# Minibinder variants against a bacterial antibiotic biosynthesis monooxygenase

Target, antibiotic biosynthesis monooxygenase: MAVRVFIEREIDPGNEIKLHNLLLKLRAKAIQARGYISGQTLRSVDDPNRFLVISTWNSLEEWRNWENDPDRKAIQEEIDKLLRVPSRVSVYVYE

Starting binder: MSVEERLDEYVASLEYVNLIEDGTIPYESYEYINELDDLLYALLKSEPKEKAKKILIKIIEKYSNEEVLGILGMFIGVALGDDRYYSLYEKFQ

Co-folded model of the target and the binder:
Amino acid sequence: MAVRVFIEREIDPGNEIKLHNLLLKLRAKAIQARGYISGQTLRSVDDPNRFLVISTWNSLEEWRNWENDPDRKAIQEEIDKLLRVPSRVSVYVYE
Amino acid sequence: MSVEERLDEYVASLEYVNLIEDGTIPYESYEYINELDDLLYALLKSEPKEKAKKILIKIIEKYSNEEVLGILGMFIGVALGDDRYYSLYEKFQ
């Protein structure tokens, strides 16, 4: 069963370009991962430092495999240096 | 149109567009950068990596918007594994 993954991120001001480059790298690897379906990055209209990544995966297991991928973790560690607070990850299935 | 042709045409359309202001991405630029990113991923999905790299290098040699070429150089490094083009990005510094 497909899952939708929502990742909320809030960066320190001035880190927009660094975040863009790291998300570019992350998505380049994610599109090669088993079960990846789609992804998009949204920027809050109320807070220019707040971003939402929405991705779709073919199954929860495949998302979990990607979530724990060493390459993903390494890139996420670099993203974490740009953040005011830890990213928030929410995973949903259709009801 | 092929993904190569779409990408070339889009980069051409950005030749005189300012995407980055004082180290930040203004809201009005975000739509342009998102479309560029989507075309880059479409190229990566539609072509072998070596061909995608040759296409991007050809585009880099053809156009002159340093902000756009910096994104392309970063993409070659992070997605295609060739870091010789990161210097294009450093011109934003």
């Amino acid at each position: 069963m497909a899952v939708r993954v929502f990742i909320e991120r809030e960066i320190d001001p001035g880190n927009e370009i660094k975040l863009h480059n790291l998300l570019l790298k992350l998505r380049a690897k994610a599109i090669q991962a088993r079960g990846y379906i789609s992804g998009q990055t949204l920027r809050s209209v109320d807070d220019p430092n707040r971003f939402l990544v929405i991705s779709t995966w073919n199954s929860l297991e495949e998302w979990r495999n990607w979530e724990n991928d060493p390459d993903r973790k390494a890139i996420q560690e670099e993203i974490d240096k740009l953040l005011r607070v830890p990213s928030r990850v929410s995973v949903y299935v259709y009801e | 149109m092929s993904v190569e042709e779409r990408l070339d045409e889009y980069v051409a359309s950005l030749e005189y567009v300012n995407l980055i202001e004082d180290g930040t991405i203004p809201y009005e630029s975000y739509e342009y950068i998102n479309e560029l990113d989507d075309l880059l991923y479409a190229l990566l999905k539609s072509e072998p990596k070596e061909k995608a790299k040759k296409i991007l290098i050809k585009i880099i040699e053809k156009y002159s918007n340093e902000e756009v070429l910096g994104i392309l150089g970063m993409f070659i490094g992070v997605a295609l594994g060739d870091d010789r083009y990161y210097s294009l990005y450093e011109k934003f510094q």

Nothing here is measured in a lab: structures and outcomes alike are computed predictions.

## The binder around target I17, H20 and N21

Trial 1. Are I33T and M74K, together, neutral as far as binding goes?

Prediction: No, they are very detrimental. In the parent sequence, the best design so far, binder I33 rests against target H20 and binder M74 against target N21. The variant cannot be placed reliably on the target. Making two hydrophobic contacts polar or charged may be the cause, but their effects cannot be separated.

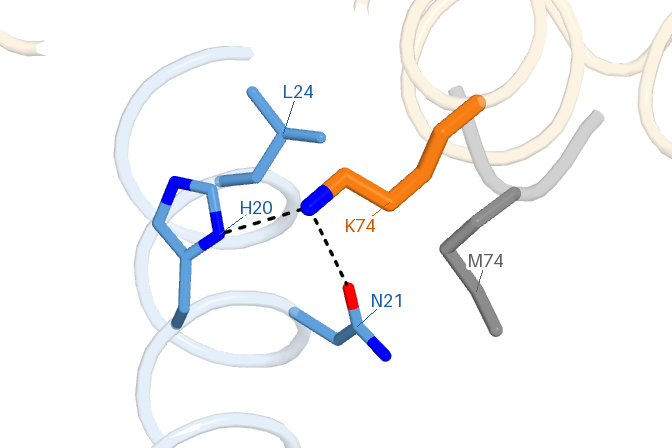
Binder M74K near target H20, N21 and L24, with the old side chain gray, the new one orange and target residues blue. The close-ups each come from a single predicted structure, whose polar contacts are dashed; a bond that most other predictions lack is treated as absent in the text.

Trial 2. Does I25H strengthen binding to the target?

Prediction: No, modelled binding gets much weaker. The binder's loop residue I25 touches target E16 and I17 and makes a backbone hydrogen bond to R43. With histidine, no dependable bound arrangement emerges, suggesting that a polar ring suits this spot poorly.

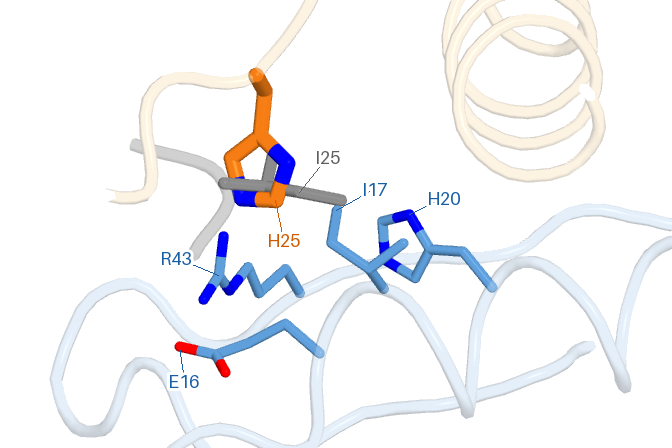
Binder I25H with target E16, I17, H20 and R43.

Trial 3. Do Y89F, F92Y and Q93E make this binder stickier to the target?

Prediction: Yes, it is expected to be far stickier. Binder Y89 touches target I17 and hydrogen-bonds to N21, whereas F89, lacking the hydroxyl, lies against target N21 and K25. Two previously unengaged binder positions join in: Y92 makes a backbone hydrogen bond to target N21, and E93 a salt bridge with target K25.

The binder also shifts. Its I25 and Y30 gain hydrogen bonds to target E16, and I25 reaches target H20, while binder D37 and Y41 lose hydrogen bonds to target H20 and L24. No single replacement can take the credit here, and all three enter the parent sequence.

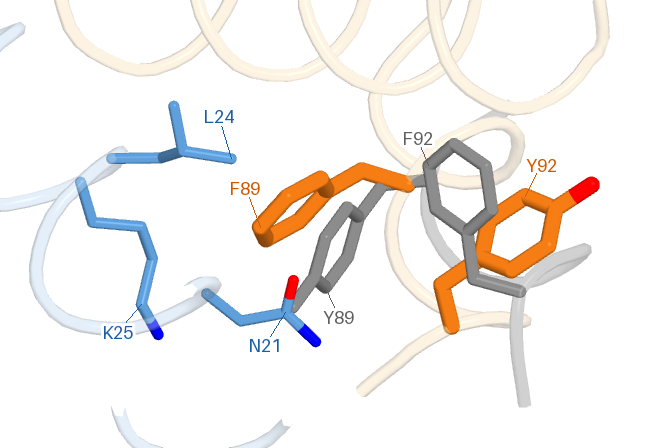
Binder Y89F and F92Y with target N21, L24 and K25, the old binder laid onto the new pose.

## The binder's loop and surrounding helices

Trial 4. Would I25M and K49T leave the binder binding any differently from the parent sequence?

Prediction: Yes, it is predicted to bind much more weakly. Binder M25 keeps the backbone hydrogen bonds to target E16 and R43 but loses target I17. Binder K49 only grazes target Q32, and T49 has no lasting contact. The bond from binder Y92 to target N21 also goes. A branched side chain may fit better at 25, though this trial does not isolate it.

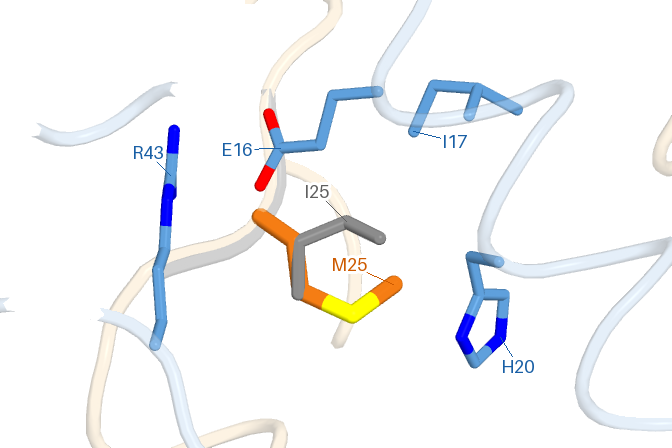
Binder I25M with target E16, I17, H20 and R43.

Trial 5. After Y41I and V78W, does the binder bind more or less avidly?

Prediction: Far less avidly, it seems. Binder Y41 touches target I31 and Y36 and hydrogen-bonds to the latter's backbone. Isoleucine's side chain cannot make that bond and sits against target L24, R27, A28 and I31. Binder position 78 trades target A28 and K29 for N21 and K25. Two hydrogen bonds to target E16 also vanish, so the pair may displace the whole binder.

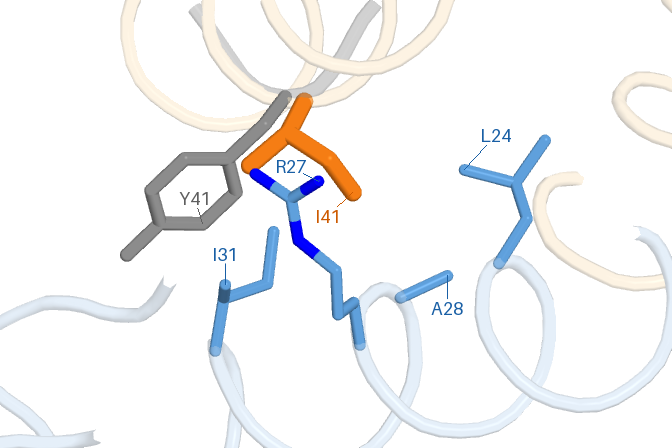
Binder Y41I with target L24, R27, A28 and I31, the old binder laid onto the new pose.

Trial 6. Do I25R, Y86D and E93K give a better binder, a worse one or an equivalent?

Prediction: A far worse binder, with no trustworthy placement. The replacements put charges at binder I25, which nestles against target E16, I17 and H20, and at binder Y86, which skims target K25. E93K turns that lysine's salt-bridge partner into a like charge. Any of these could contribute.

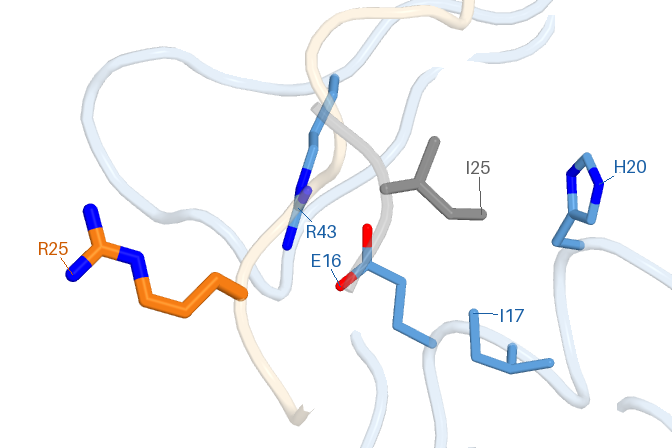
Binder I25R with target E16, I17, H20 and R43, the variant laid onto the earlier design's pose.

Trial 7. Is F89W a neutral change for binding?

Prediction: No, it is highly detrimental. Binder F89 contacts target N21 and K25, while W89 contacts target I17 and N21. The pose shifts, and binder I25 and Y30 lose their hydrogen bonds to target E16. The larger ring apparently changes how the binder sits, at a cost that new contacts elsewhere do not repay.

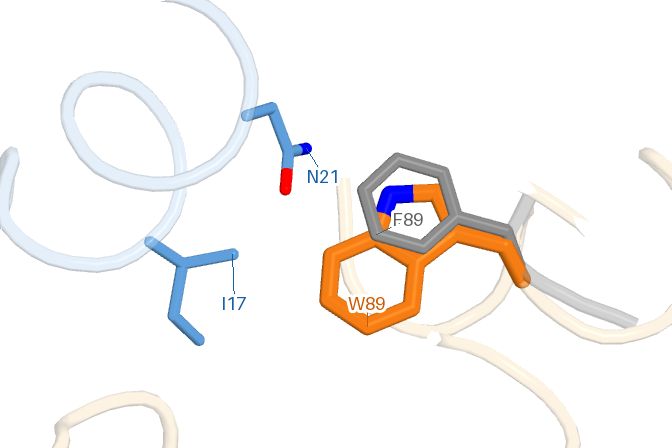
Binder F89W with target I17 and N21, the old binder laid onto the new pose.

Trial 8. Do Y30F, M74N and F89Y strengthen binding?

Prediction: No, computed binding gets much weaker, and the complex is too uncertain to read. Y30F removes the hydroxyl that bonds to target E16. M74N shortens and makes polar a side chain lying along target L24, K25 and A28. F89Y restores a hydroxyl near target N21. Their shares in the loss are unknown.

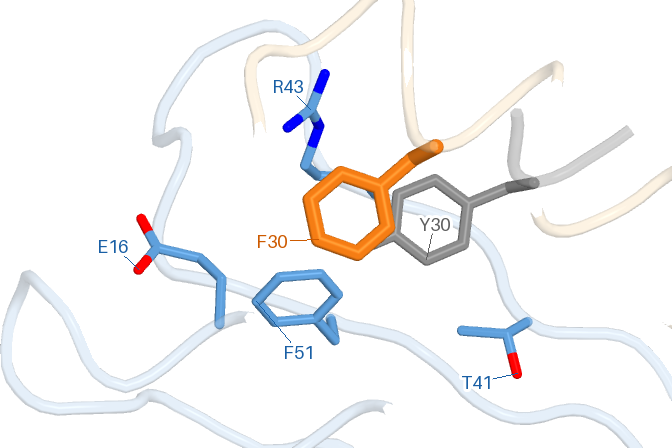
Binder Y30F with target E16, T41, R43 and F51.

Trial 9. Does E61K make this binder stickier?

Prediction: No, it is expected to be much less sticky. Binder position 61, in helix 3, makes no consistent target contact with either side chain. The only change is an added contact between binder V78 and target K25, so the contacts do not explain this result.

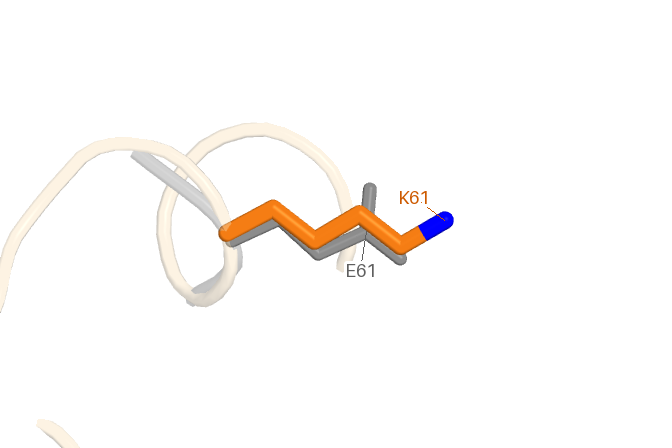
Binder E61K, the old binder laid onto the new pose, with no target residue near enough to draw.

Trial 10. Would Y30W and F89L change binding relative to the parent sequence?

Prediction: Yes, modelled binding is far weaker. Binder W30 keeps tyrosine's contacts with target T41, R43 and F51 and adds H20, but loses the hydrogen bond to E16. Binder L89 loses hold of target N21 and K25, and binder I25 gives up its backbone bond to target E16. Extra bulk at 30, reduced reach at 89, or both may be responsible.

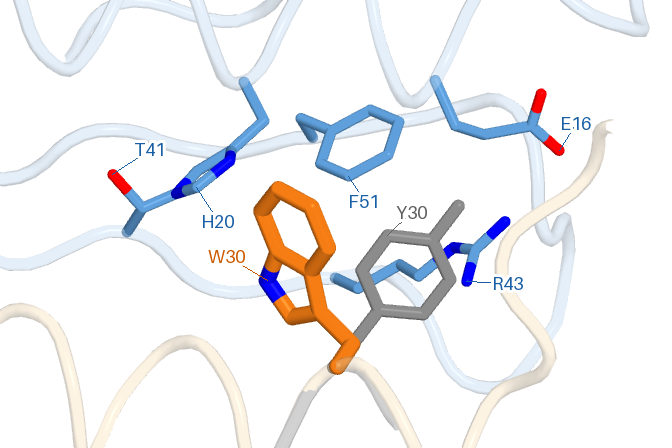
Binder Y30W with target E16, H20, T41, R43 and F51, the old binder laid onto the new pose.

## Along the target helix from N21 to Q32

Trial 11. After D37M, does the binder bind more or less avidly?

Prediction: More avidly, it seems. Binder D37, in helix 2, touches target R27. Methionine keeps that contact and adds target L24, while binder N34 gains a hydrogen bond to target R27. A flexible nonpolar chain probably covers the leucine better than a carboxylate can. D37M joins the parent sequence.

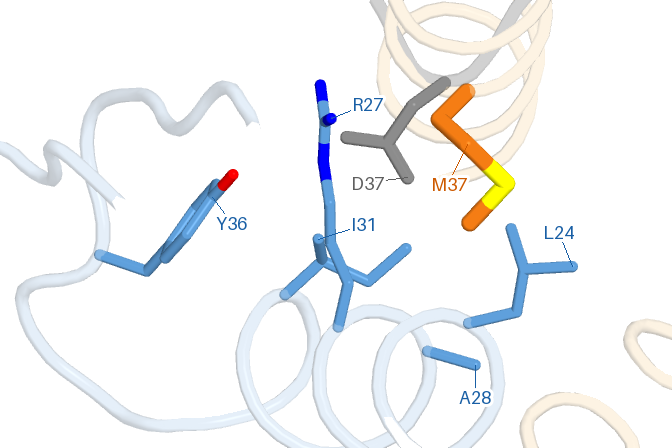
Binder D37M with target L24, R27, A28, I31 and Y36.

Trial 12. How does F89Y rate: better binder, worse binder or equivalent?

Prediction: Worse binder. Both rings lie against target N21 and K25, and tyrosine adds a hydrogen bond to the backbone of N21. The contacts alone do not explain the decline. Perhaps stripping water from the hydroxyl costs more than the bond returns.

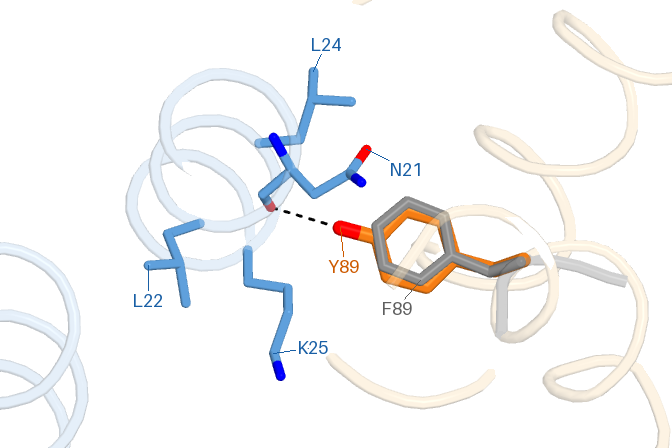
Binder F89Y with target N21, L22, L24 and K25.

Trial 13. Is F75L neutral as far as binding goes?

Prediction: Yes, about neutral. Binder F75, in helix 4, touches target A28 and I31. Leucine keeps only A28, while binder A79 picks up target Q32. A smaller hydrophobic residue appears sufficient here, but the parent sequence keeps F75.

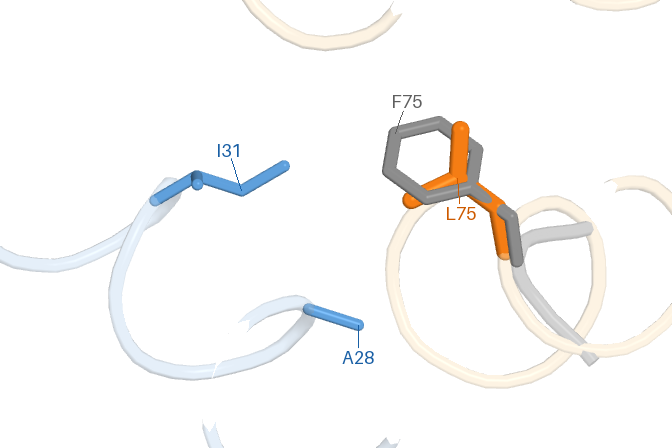
Binder F75L with target A28 and I31.

Trial 14. Do T24N, I25D and M74W strengthen binding?

Prediction: No, predicted binding gets far weaker, and the binder has no reliable position. Binder T24 only brushes target E16 and I17, but its neighbour I25 sits firmly against them, and aspartate there could repel E16. Tryptophan at binder 74 could crowd target L24, K25 and A28, where methionine fits. Neither explanation is tested separately.

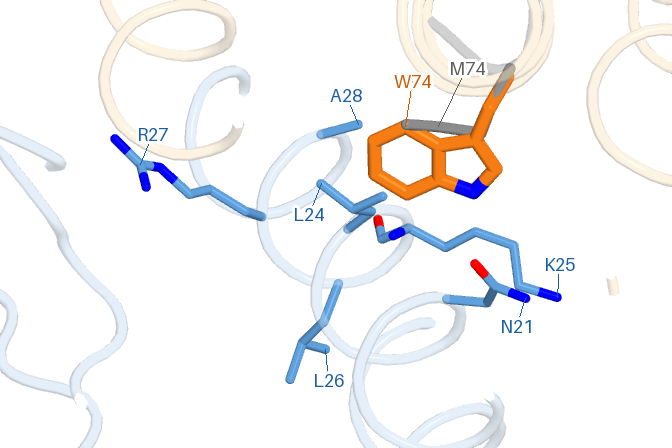
Binder M74W with target N21 and L24 through A28, the variant laid onto the earlier design's pose.

Trial 15. Do Y41N and L44Y make this binder stickier?

Prediction: Yes, it is expected to be stickier. Binder N41 keeps contact with target I31 and Y36, and bonds to the backbone of target I37 instead of Y36. Binder Y44 retains leucine's contact with target I31 and adds Q32. Binder K45 gains a hydrogen bond to the backbone of target I31, and binder A79 meets target Q32. The pair may fit this end of the helix more closely, and both enter the parent sequence.

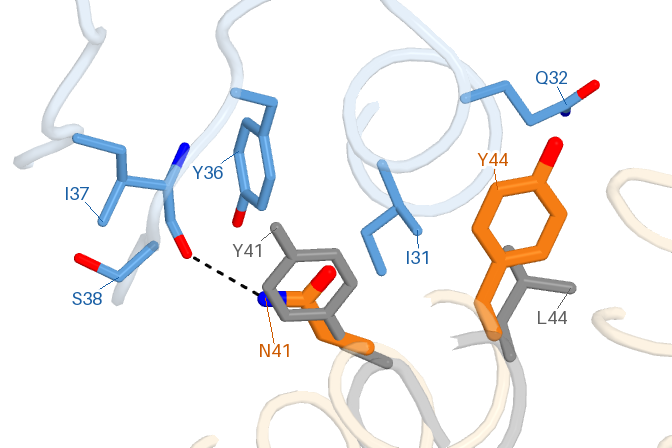
Binder Y41N and L44Y with target I31, Q32, Y36, I37 and S38.

Trial 16. Would V78A and F89I leave the binder binding any differently from the parent sequence?

Prediction: Yes, it is predicted to bind more weakly. Binder A78 makes backbone hydrogen bonds to target K29 and Q32 but lacks valine's packing against A28 and K29. Binder I89 loses the ring's contacts with target N21 and K25. Reduced packing at either site could account for the drop.

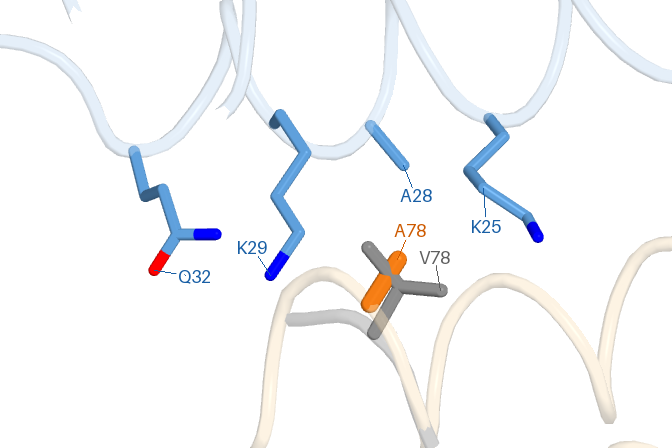
Binder V78A with target K25, A28, K29 and Q32.

Trial 17. After E93Y, does the binder bind more or less avidly?

Prediction: Apparently neither; modelled binding looks unchanged. In this parent sequence, binder E93 only grazes target N21. Tyrosine lies against target N21 and L24 and makes a backbone hydrogen bond to N21. Other contacts form, while binder I25 loses its packing against target E16. The extra contacts bring no clear benefit, so E93 stays.

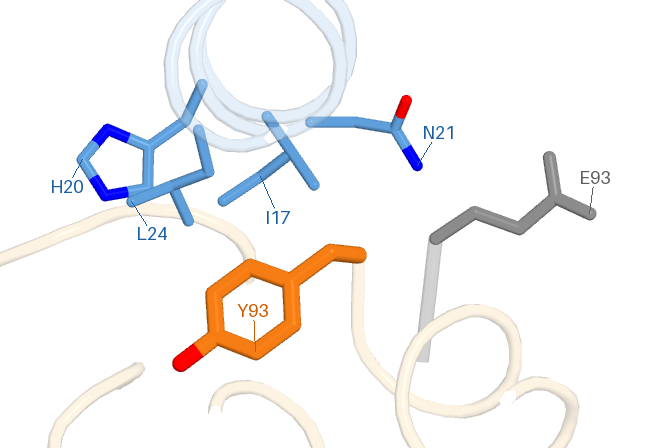
Binder E93Y with target I17, H20, N21 and L24.

## The whole interface

The best design carries D37M, Y41N, L44Y, Y89F, F92Y and Q93E, from trials 3, 11 and 15, and is predicted to bind far better than the start, with a confidently modelled interface.

Its sequence: MSVEERLDEYVASLEYVNLIEDGTIPYESYEYINELMDLLNALYKSEPKEKAKKILIKIIEKYSNEEVLGILGMFIGVALGDDRYYSLFEKYE

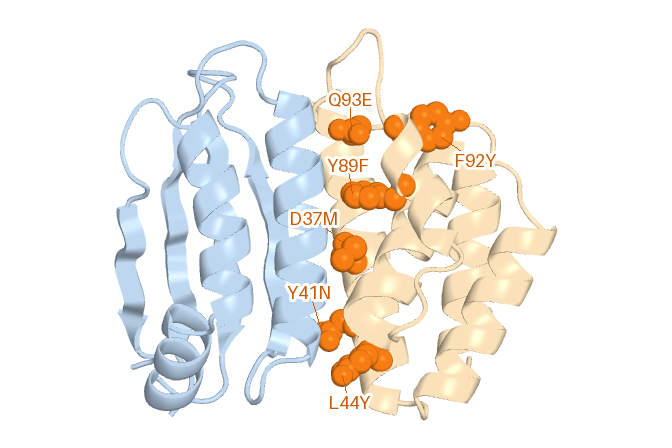
The final complex, with the target pale blue, the binder pale orange and side chains that differ from the start as orange spheres.

What does this target want from a binder?

At target E16, I17 and H20, the predictions favor a branched hydrophobic isoleucine at binder 25. Every variant replacing it fares far worse, though only histidine is tested alone. Nearby, they favor designs that keep binder Y30, its ring on the target's strands and its hydroxyl at target E16.

Along the target helix, they favor nonpolar binder side chains: methionine at 37 against target L24 and R27, and phenylalanine at 89, rather than tyrosine or tryptophan, against target N21 and K25. Binder 75 accepts phenylalanine or leucine. Support for binder I33, M74 and V78 comes only from combined replacements, as does that for the N41 and Y44 pair around target I31.

The predictions count against designs that put polar or charged groups at binder 25 or 74, shrink 78 and 89 together, or carry E61K, whose penalty is unexplained. An added contact or hydrogen bond does not by itself promise better predicted binding.